Designing a nanobody against a bacterial cyclophilin-like protein

A tryptophan, set beside a proline in a surface loop, is the landmark of this site on a bacterial cyclophilin-like domain-containing protein. The binder is a 118-residue nanobody with three binding loops, CDR1 to CDR3. All structures and outcomes here come from computation, not laboratory measurement.

Target sequence: MENVRIKLIVNGNEIFVRLDDNQASRDFLEMLPLTLTLEDFNNTEKIATLPNELSTKGLPSGYTPQVGDFSYYAPWGNISVFYKDFRYSNSLYKLGTIESGTEILGNLNNDFEVTIERAN

Starting nanobody: QVQLVESGGGLVQPGGSLRLSCAASGFTFSTSRMNWYRQVPGQGLEWVTSISPSGTTLYADSVKGRFTVSRDNPKSTVSLQMNSLKPEDTGVYYCMAVDTTKGIKFHWGQGTQVTVSS

Predicted structure:
């Protein structure tokens, strides 16, 4: 899996994410397209639960997320889209990085629908 | 009414074992991810372990190999077997459910005290 991009469609805006090459990202890609409701969490990220678990086999368990990270939090079964840095989180797995448009997410004050599709 | 009720805490010597139980009601248990957290004196709330609806388990590094989480969906219970206990495991243990029936909701129990001391 190389050079894979997905897009998040929010209120007619497209936000592109470059996926990392790992098993969790491959499992996520196989679920697309998805329509989910993103909710704000802790004023640092937007989260949505996934319909199925992602395999985290062989991935480092936990890391320190940065602005623009697109991640999976296994204990709650959600994707996390970070629009601010956050501290080290155990069982957080990076799926990819937002290429542009992170600030659009941080400026949304309520729950919103997102459609997630392959970009290429 | 949502309830999570922990039991099985107590005083134990280092190297000992305890089994915690969490009884759930008032929400859809079988589709909820279940978690154990602990409040250690002088520290913040710490995630300990999780178990998915399908039985996939995750553990904090500090408890791997010593703790085992399990669930019984027909009985709506989650259990935590704690072996080889250490003084640093002392704290209040909380059961927590991630209920996704309508949005994400977090349900917390009241906690059970575990004290590891000689």

Numbering runs sequentially along each chain, with no antibody scheme. At the start, binder Arg33, Tyr37, Met96, Val98 and Phe106 surround target Trp76, while binder Asn35, Trp47, Ser50 and Leu58 meet target Pro75. Binder Ser52, Ser54 and Thr56 hydrogen-bond to target Glu53. Each mutant is built from, and compared with, the best design so far.

1. Problem: Briefly, what does valine 98 to proline in CDR3 do to binding? Solution: It impairs predicted binding and is set aside. Valine rests against target Trp76, whereas the mutant has no reliable placement. Proline restricts the backbone, which may not suit the loop's present sequence.

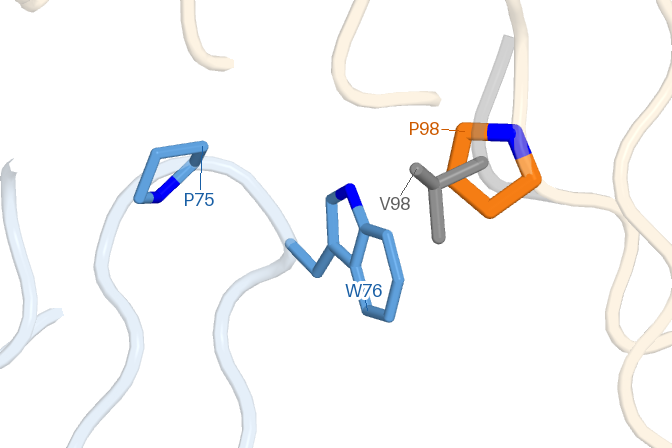
Valine 98 to proline, overlaid on the earlier pose, with the old side chain gray, the new one orange, and target Pro75 and Trp76 blue. Here and below, any dashes link polar atoms that lie close in one sampled model; the discussion ignores those that don't recur across predictions.

2. Problem: Could threonine 56 to proline in CDR2 give a tighter hold? Solution: No, the predicted hold is looser, so threonine stays. It hydrogen-bonds to target Glu53, while the mutant's position is uncertain. Proline removes both a hydroxyl and a backbone NH, and may distort the loop.

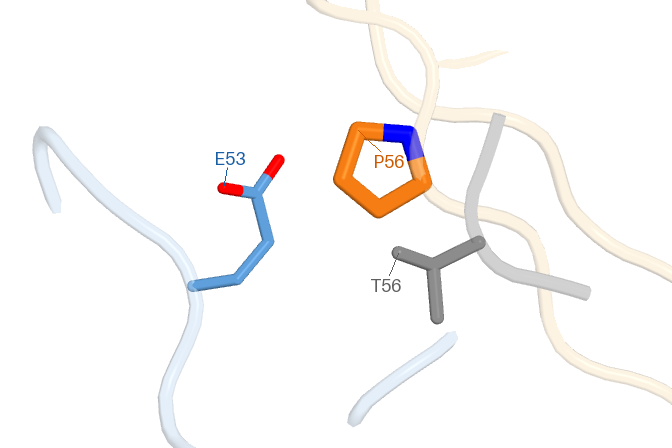
Threonine 56 to proline, beside target Glu53.

3. Problem: Is the nanobody a worse binder after serine 50 to leucine in CDR2? Solution: Yes, it is predicted to bind worse, and the edit is dropped. Serine fits against target Pro75, but no convincing complex emerges with leucine. The larger side chain probably lacks room there.

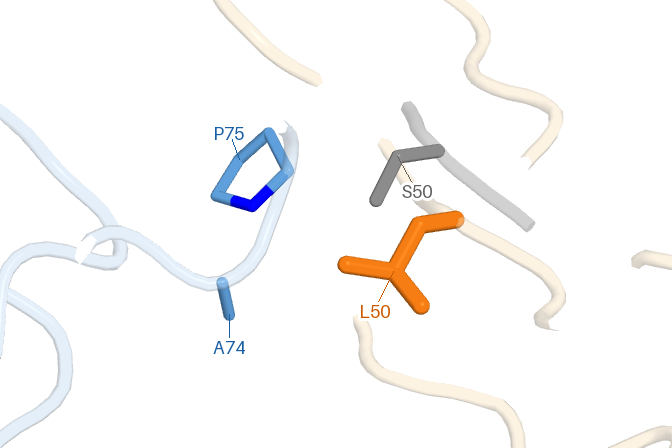
Serine 50 to leucine, near target Ala74 and Pro75.

4. Problem: What is the verdict on phenylalanine 106 to valine in CDR3? Solution: Unfavorable, with far weaker predicted binding, so phenylalanine remains. Its ring lies against target Trp76, and the mutant cannot be placed with confidence. Valine is also hydrophobic, but is probably too short to replace that broad aromatic surface.

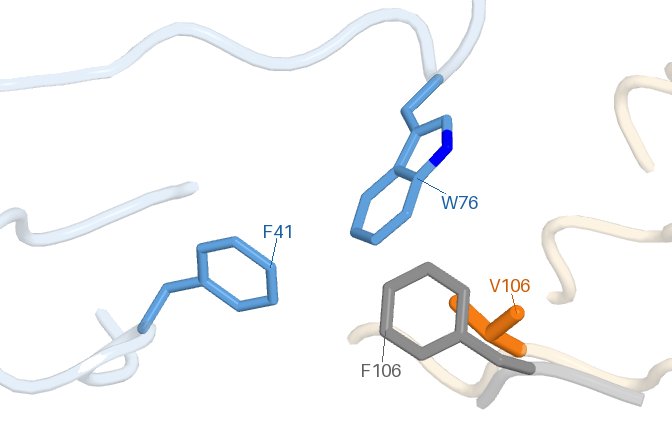
Phenylalanine 106 to valine, with target Phe41 and Trp76.

5. Problem: How does binding respond to arginine 33 to lysine in CDR1, plus serine 52 to glutamate, serine 54 to tyrosine and leucine 58 to phenylalanine in CDR2? Solution: Predicted binding suffers greatly, and none is kept. Beforehand, Arg33 touches target Trp76 and Gly77, both serines bond to target Glu53, and Leu58 covers target Ala74 and Pro75. The new contacts are unclear. Binder Glu52 might repel target Glu53, but no edit can be blamed alone.

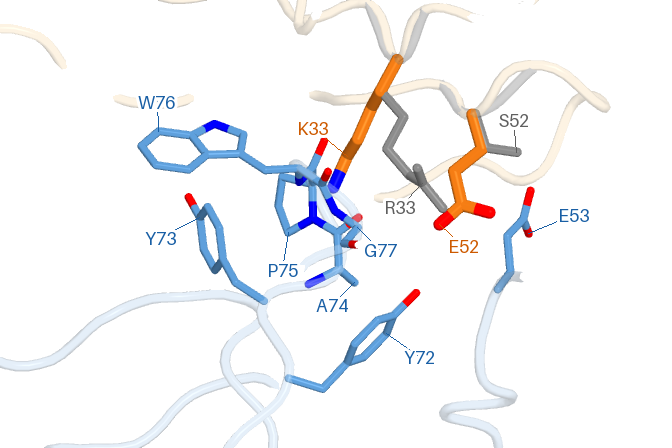
Arginine 33 to lysine and serine 52 to glutamate, overlaid on the earlier pose with target Glu53 and Tyr72 through Gly77.

6. Problem: Could arginine 33 to phenylalanine tighten the hold? Solution: Yes, the predicted hold is much tighter, making this the best design so far. Phe33 keeps arginine's contacts with target Trp76 and Gly77 and adds target Glu53 and Pro75. A flat, nonpolar ring plausibly suits this proline and tryptophan patch better than a flexible, charged chain. Nearby, target Glu53 gains a hydrogen bond from the backbone of binder Ser54 and loses the one from binder Thr56.

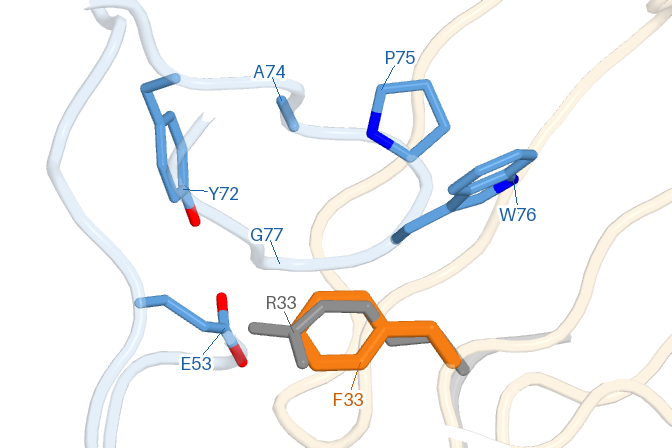
Arginine 33 to phenylalanine, among target Glu53, Tyr72 and Ala74 through Gly77.

7. Problem: Does serine 50 to alanine make a worse binder? Solution: No, it is predicted to bind better, and alanine is carried forward. Both residues sit against target Pro75, and binder Leu58 now also reaches target Ser91. Given the leucine result, this spot seems to favor something small, and alanine may avoid the cost of burying a hydroxyl.

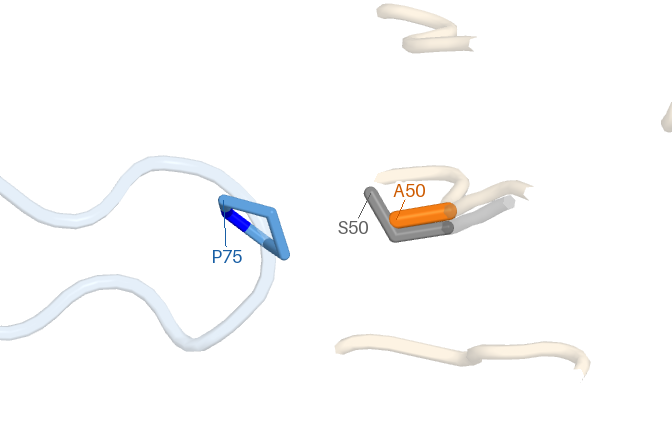
Serine 50 to alanine, beside target Pro75.

8. Problem: What is the verdict on glycine 103 to alanine in CDR3? Solution: Indifferent, with no real predicted change, so the edit is not adopted. Glycine grazes target Glu39 and Thr49, and alanine only brushes Glu39. The added methyl apparently finds little to engage in this setting.

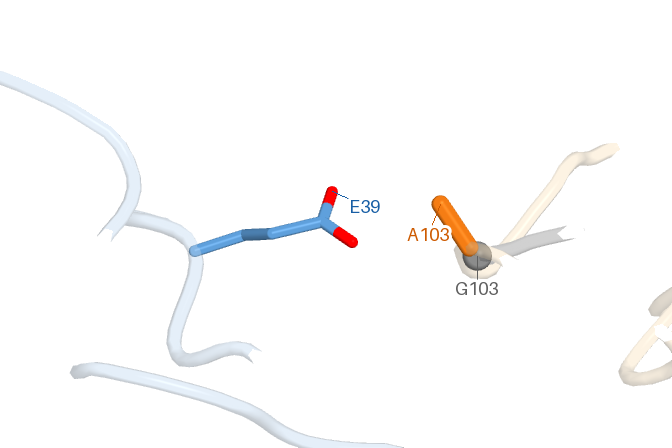
Glycine 103 to alanine, near target Glu39.

9. Problem: What happens with phenylalanine 33 to leucine, serine 52 to aspartate, glycine 103 to proline and isoleucine 104 to leucine, spanning all three loops? Solution: Predicted binding falls sharply, and the mutant is discarded. It has no dependable pose, whereas previously Phe33 covers the target's tryptophan loop, Ser52 bonds to target Glu53, Gly103 skims the surface and Ile104 meets target Ile47. Losing the ring and bringing two acids together are possible causes, not separated here.

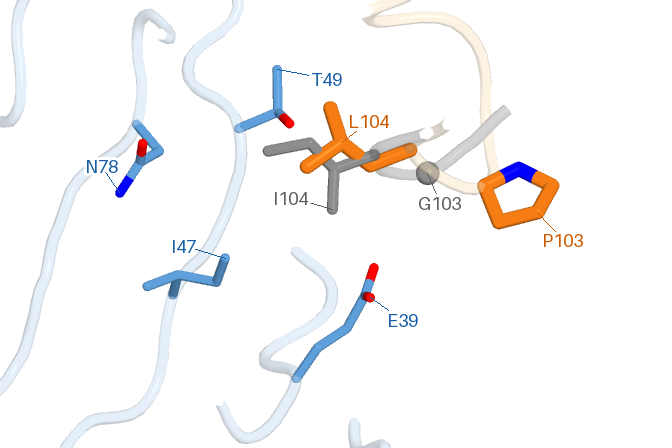
Isoleucine 104 to leucine and glycine 103 to proline, overlaid on the earlier pose with target Glu39, Ile47, Thr49 and Asn78.

10. Problem: Could valine 98 to proline, threonine 100 to lysine, glycine 103 to alanine and isoleucine 104 to threonine, all in CDR3, strengthen the hold? Solution: Yes, the modelled hold is tighter, and all four are carried forward. Pro98 retains valine's contact with target Trp76, while Lys100 eases away from target Thr49. Ala103 now lies against target Ile47 and Ala48. Thr104 keeps isoleucine's contact with target Ile47 and adds Phe41. Target Glu39 accepts hydrogen bonds from the backbone at binder positions 103 and 104 and from the threonine hydroxyl. Unedited binder Lys102 gains salt bridges to target Glu39 and Asp111, and binder Asn35 settles against target Pro75. Since Pro98 alone hurts and Ala103 alone is neutral, the edits may reshape the loop together, though none can claim the credit.

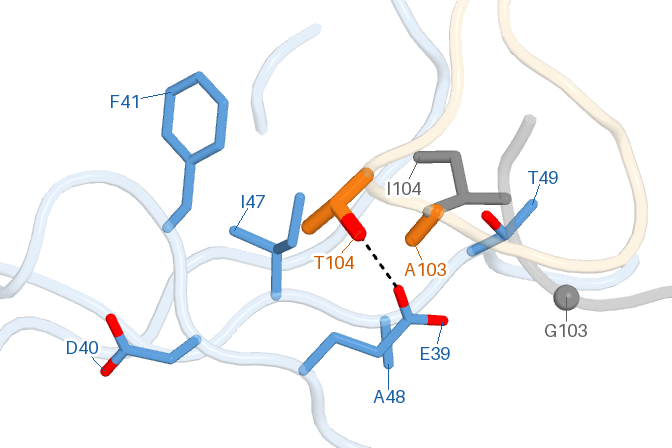
Isoleucine 104 to threonine and glycine 103 to alanine, with the old binder overlaid on the new pose, beside target Glu39 through Phe41 and Ile47 through Thr49.

11. Problem: Is binding worse after asparagine 35 to valine in CDR1, with serine 52 to arginine, threonine 56 to asparagine and alanine 103 to aspartate? Solution: Yes, it is predicted to be far worse, and none is retained. Before the edits, Asn35 bonds to the backbone of target Pro75, Ser52 to target Glu53 and Ala103 to target Glu39, while Thr56 hardly reaches Glu53. The mutant's placement is unresolved. Lost hydrogen bonding or an aspartate beside target Glu39 could contribute.

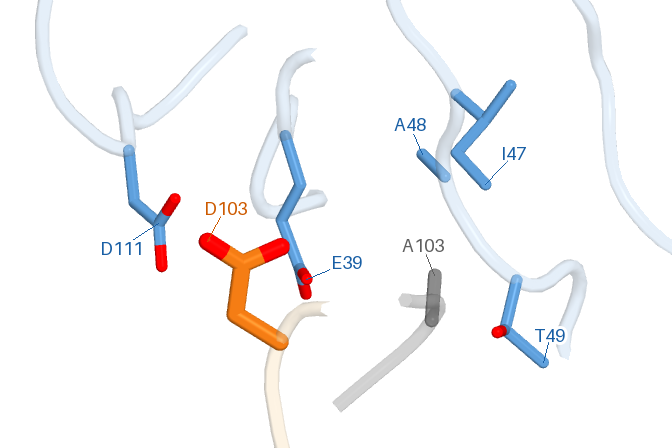
Alanine 103 to aspartate, overlaid on the earlier pose with target Glu39, Ile47, Ala48, Thr49 and Asp111.

12. Problem: What is the verdict on asparagine 35 to tyrosine? Solution: Unfavorable, with much weaker computed binding, so asparagine stays. It nestles against target Pro75 and hydrogen-bonds to that residue's backbone. Tyrosine yields no trustworthy complex, and is probably too bulky to place its polar group in the same spot.

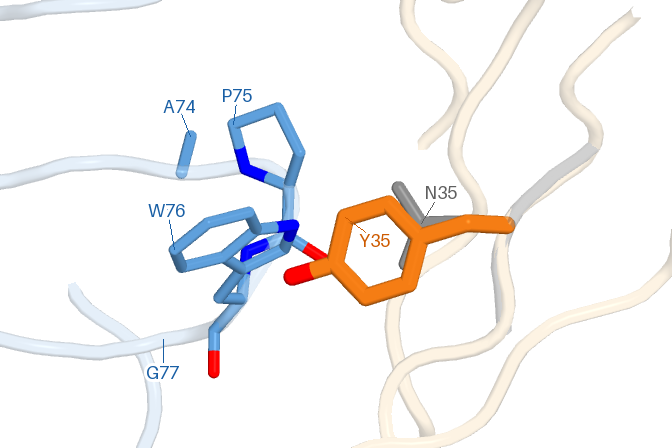
Asparagine 35 to tyrosine, overlaid on the earlier pose with target Ala74 through Gly77.

13. Problem: How do alanine 50 to isoleucine, proline 53 to tyrosine and threonine 56 to tyrosine in CDR2, plus lysine 100 to tyrosine, affect binding? Solution: They severely impair predicted binding and are dropped. Ala50 abuts target Pro75, while the other three original residues only skirt target Glu53 or Thr49. The new arrangement is uncertain. Crowding at position 50 would fit the leucine result, but is not isolated here.

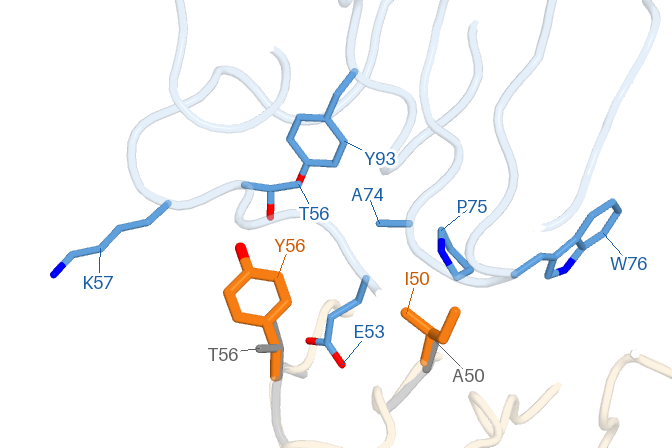
Threonine 56 to tyrosine and alanine 50 to isoleucine, overlaid on the earlier pose with target Glu53, Thr56, Lys57, Ala74 through Trp76 and Tyr93.

14. Problem: Could phenylalanine 33 to tyrosine give a firmer hold? Solution: No, the predicted hold stays similar, and phenylalanine remains. Tyrosine preserves the contacts with target Pro75, Trp76 and Gly77 but not Glu53, and binder Ala103 loses touch with target Ala48. The shared aromatic ring appears to be what matters.

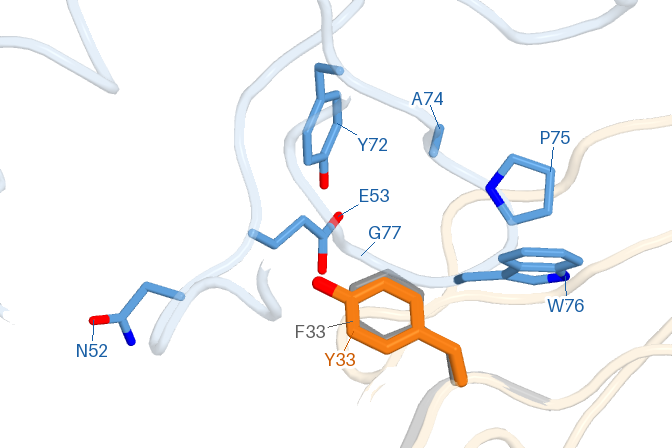
Phenylalanine 33 to tyrosine, among target Asn52, Glu53, Tyr72 and Ala74 through Gly77.

15. Problem: Is the binder worse after proline 53 to tyrosine, serine 54 to leucine, leucine 58 to tyrosine and lysine 100 to serine? Solution: No, it is expected to bind about the same, and the best design so far stands. Binder Tyr53 turns a glancing contact with target Glu53 into packing and a hydrogen bond to its backbone, while Leu54 trades serine's hydrogen bonds to that glutamate for packing. Tyr58 leaves target Pro75, reaches target Tyr93 and bonds to target Thr56. Ser100 gives up a faint contact with target Thr49. The gains and losses may cancel.

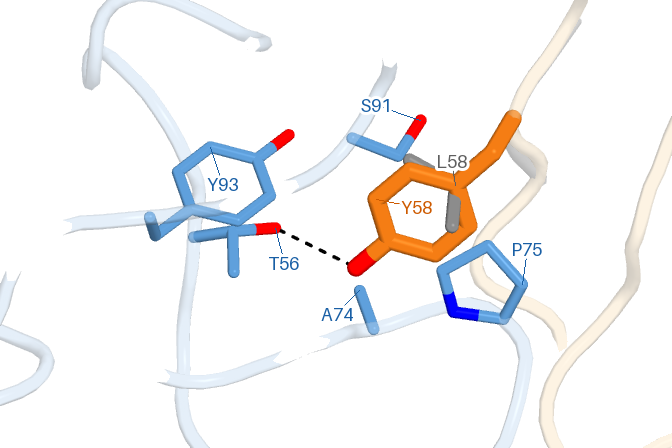
Leucine 58 to tyrosine, with target Thr56, Ala74, Pro75, Ser91 and Tyr93.

16. Problem: What is the verdict on serine 54 to histidine, leucine 58 to histidine, alanine 103 to tryptophan and threonine 104 to phenylalanine? Solution: Unfavorable, with weaker predicted binding, so none is kept. His54 maintains the bonds to target Glu53, His58 exchanges target Pro75 for Tyr93 and a bond to Ser91, and the backbone of binder Tyr59 bonds to target Asn90. However, Trp103 and Phe104 merely lean on target Glu39, without the former hydrogen bonds. Binder Lys102 loses its salt bridges, and binder Phe106 parts from target Phe41. Losing the CDR3 polar network probably outweighs the additions elsewhere.

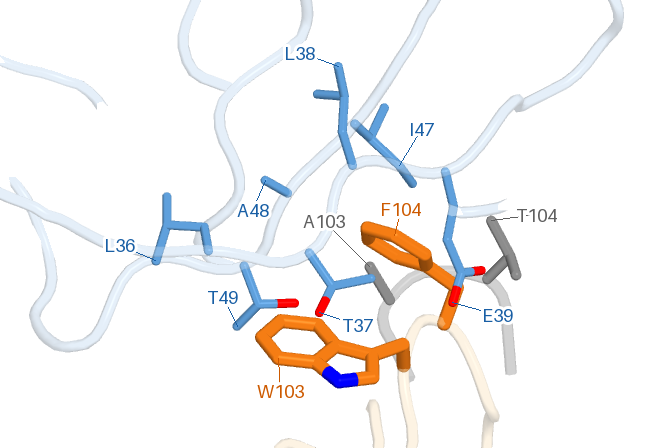
Threonine 104 to phenylalanine and alanine 103 to tryptophan, beside target Leu36 through Glu39 and Ile47 through Thr49.

The best design overall is mutant 10, predicted to bind far better than the start, with a confidently modelled interface. It carries Phe33, Ala50, Pro98, Lys100, Ala103 and Thr104.

Final nanobody: QVQLVESGGGLVQPGGSLRLSCAASGFTFSTSFMNWYRQVPGQGLEWVTAISPSGTTLYADSVKGRFTVSRDNPKSTVSLQMNSLKPEDTGVYYCMAPDKTKATKFHWGQGTQVTVSS

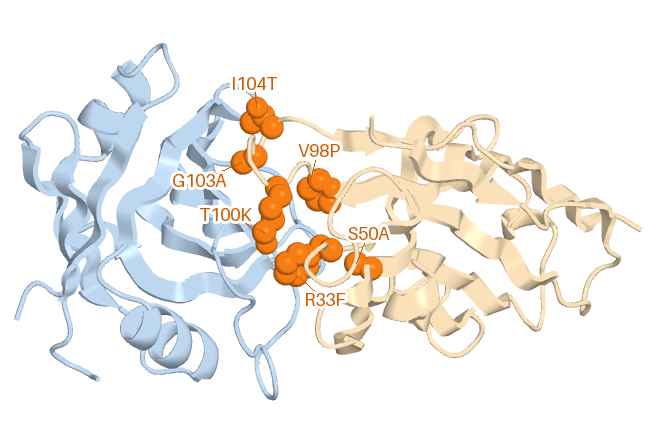
The whole final complex, with the target pale blue, the binder pale orange and side chains that differ from the start as orange spheres.

The predictions favor a close, largely nonpolar fit around target Pro75 and Trp76. On the binder, that means an aromatic ring at 33, phenylalanine at 106, a small alanine at 50 and a compact, hydrogen-bonding asparagine at 35, supported by Tyr37, Trp47, Leu58 and Met96.

They also favor polar partners for the target's acids. Binder Ser52 and Ser54 serve target Glu53, the backbone at 103 and 104 and the Thr104 hydroxyl serve target Glu39, and Lys102 pairs with target Glu39 and Asp111. The four CDR3 edits are best treated as a set.

The predictions discourage bulk at binder positions 35 and 50, a short side chain at 106 and proline at 56. Less certainly, because the evidence comes from combined edits, they also discourage acidic residues facing the target's glutamates and large rings at 103 and 104.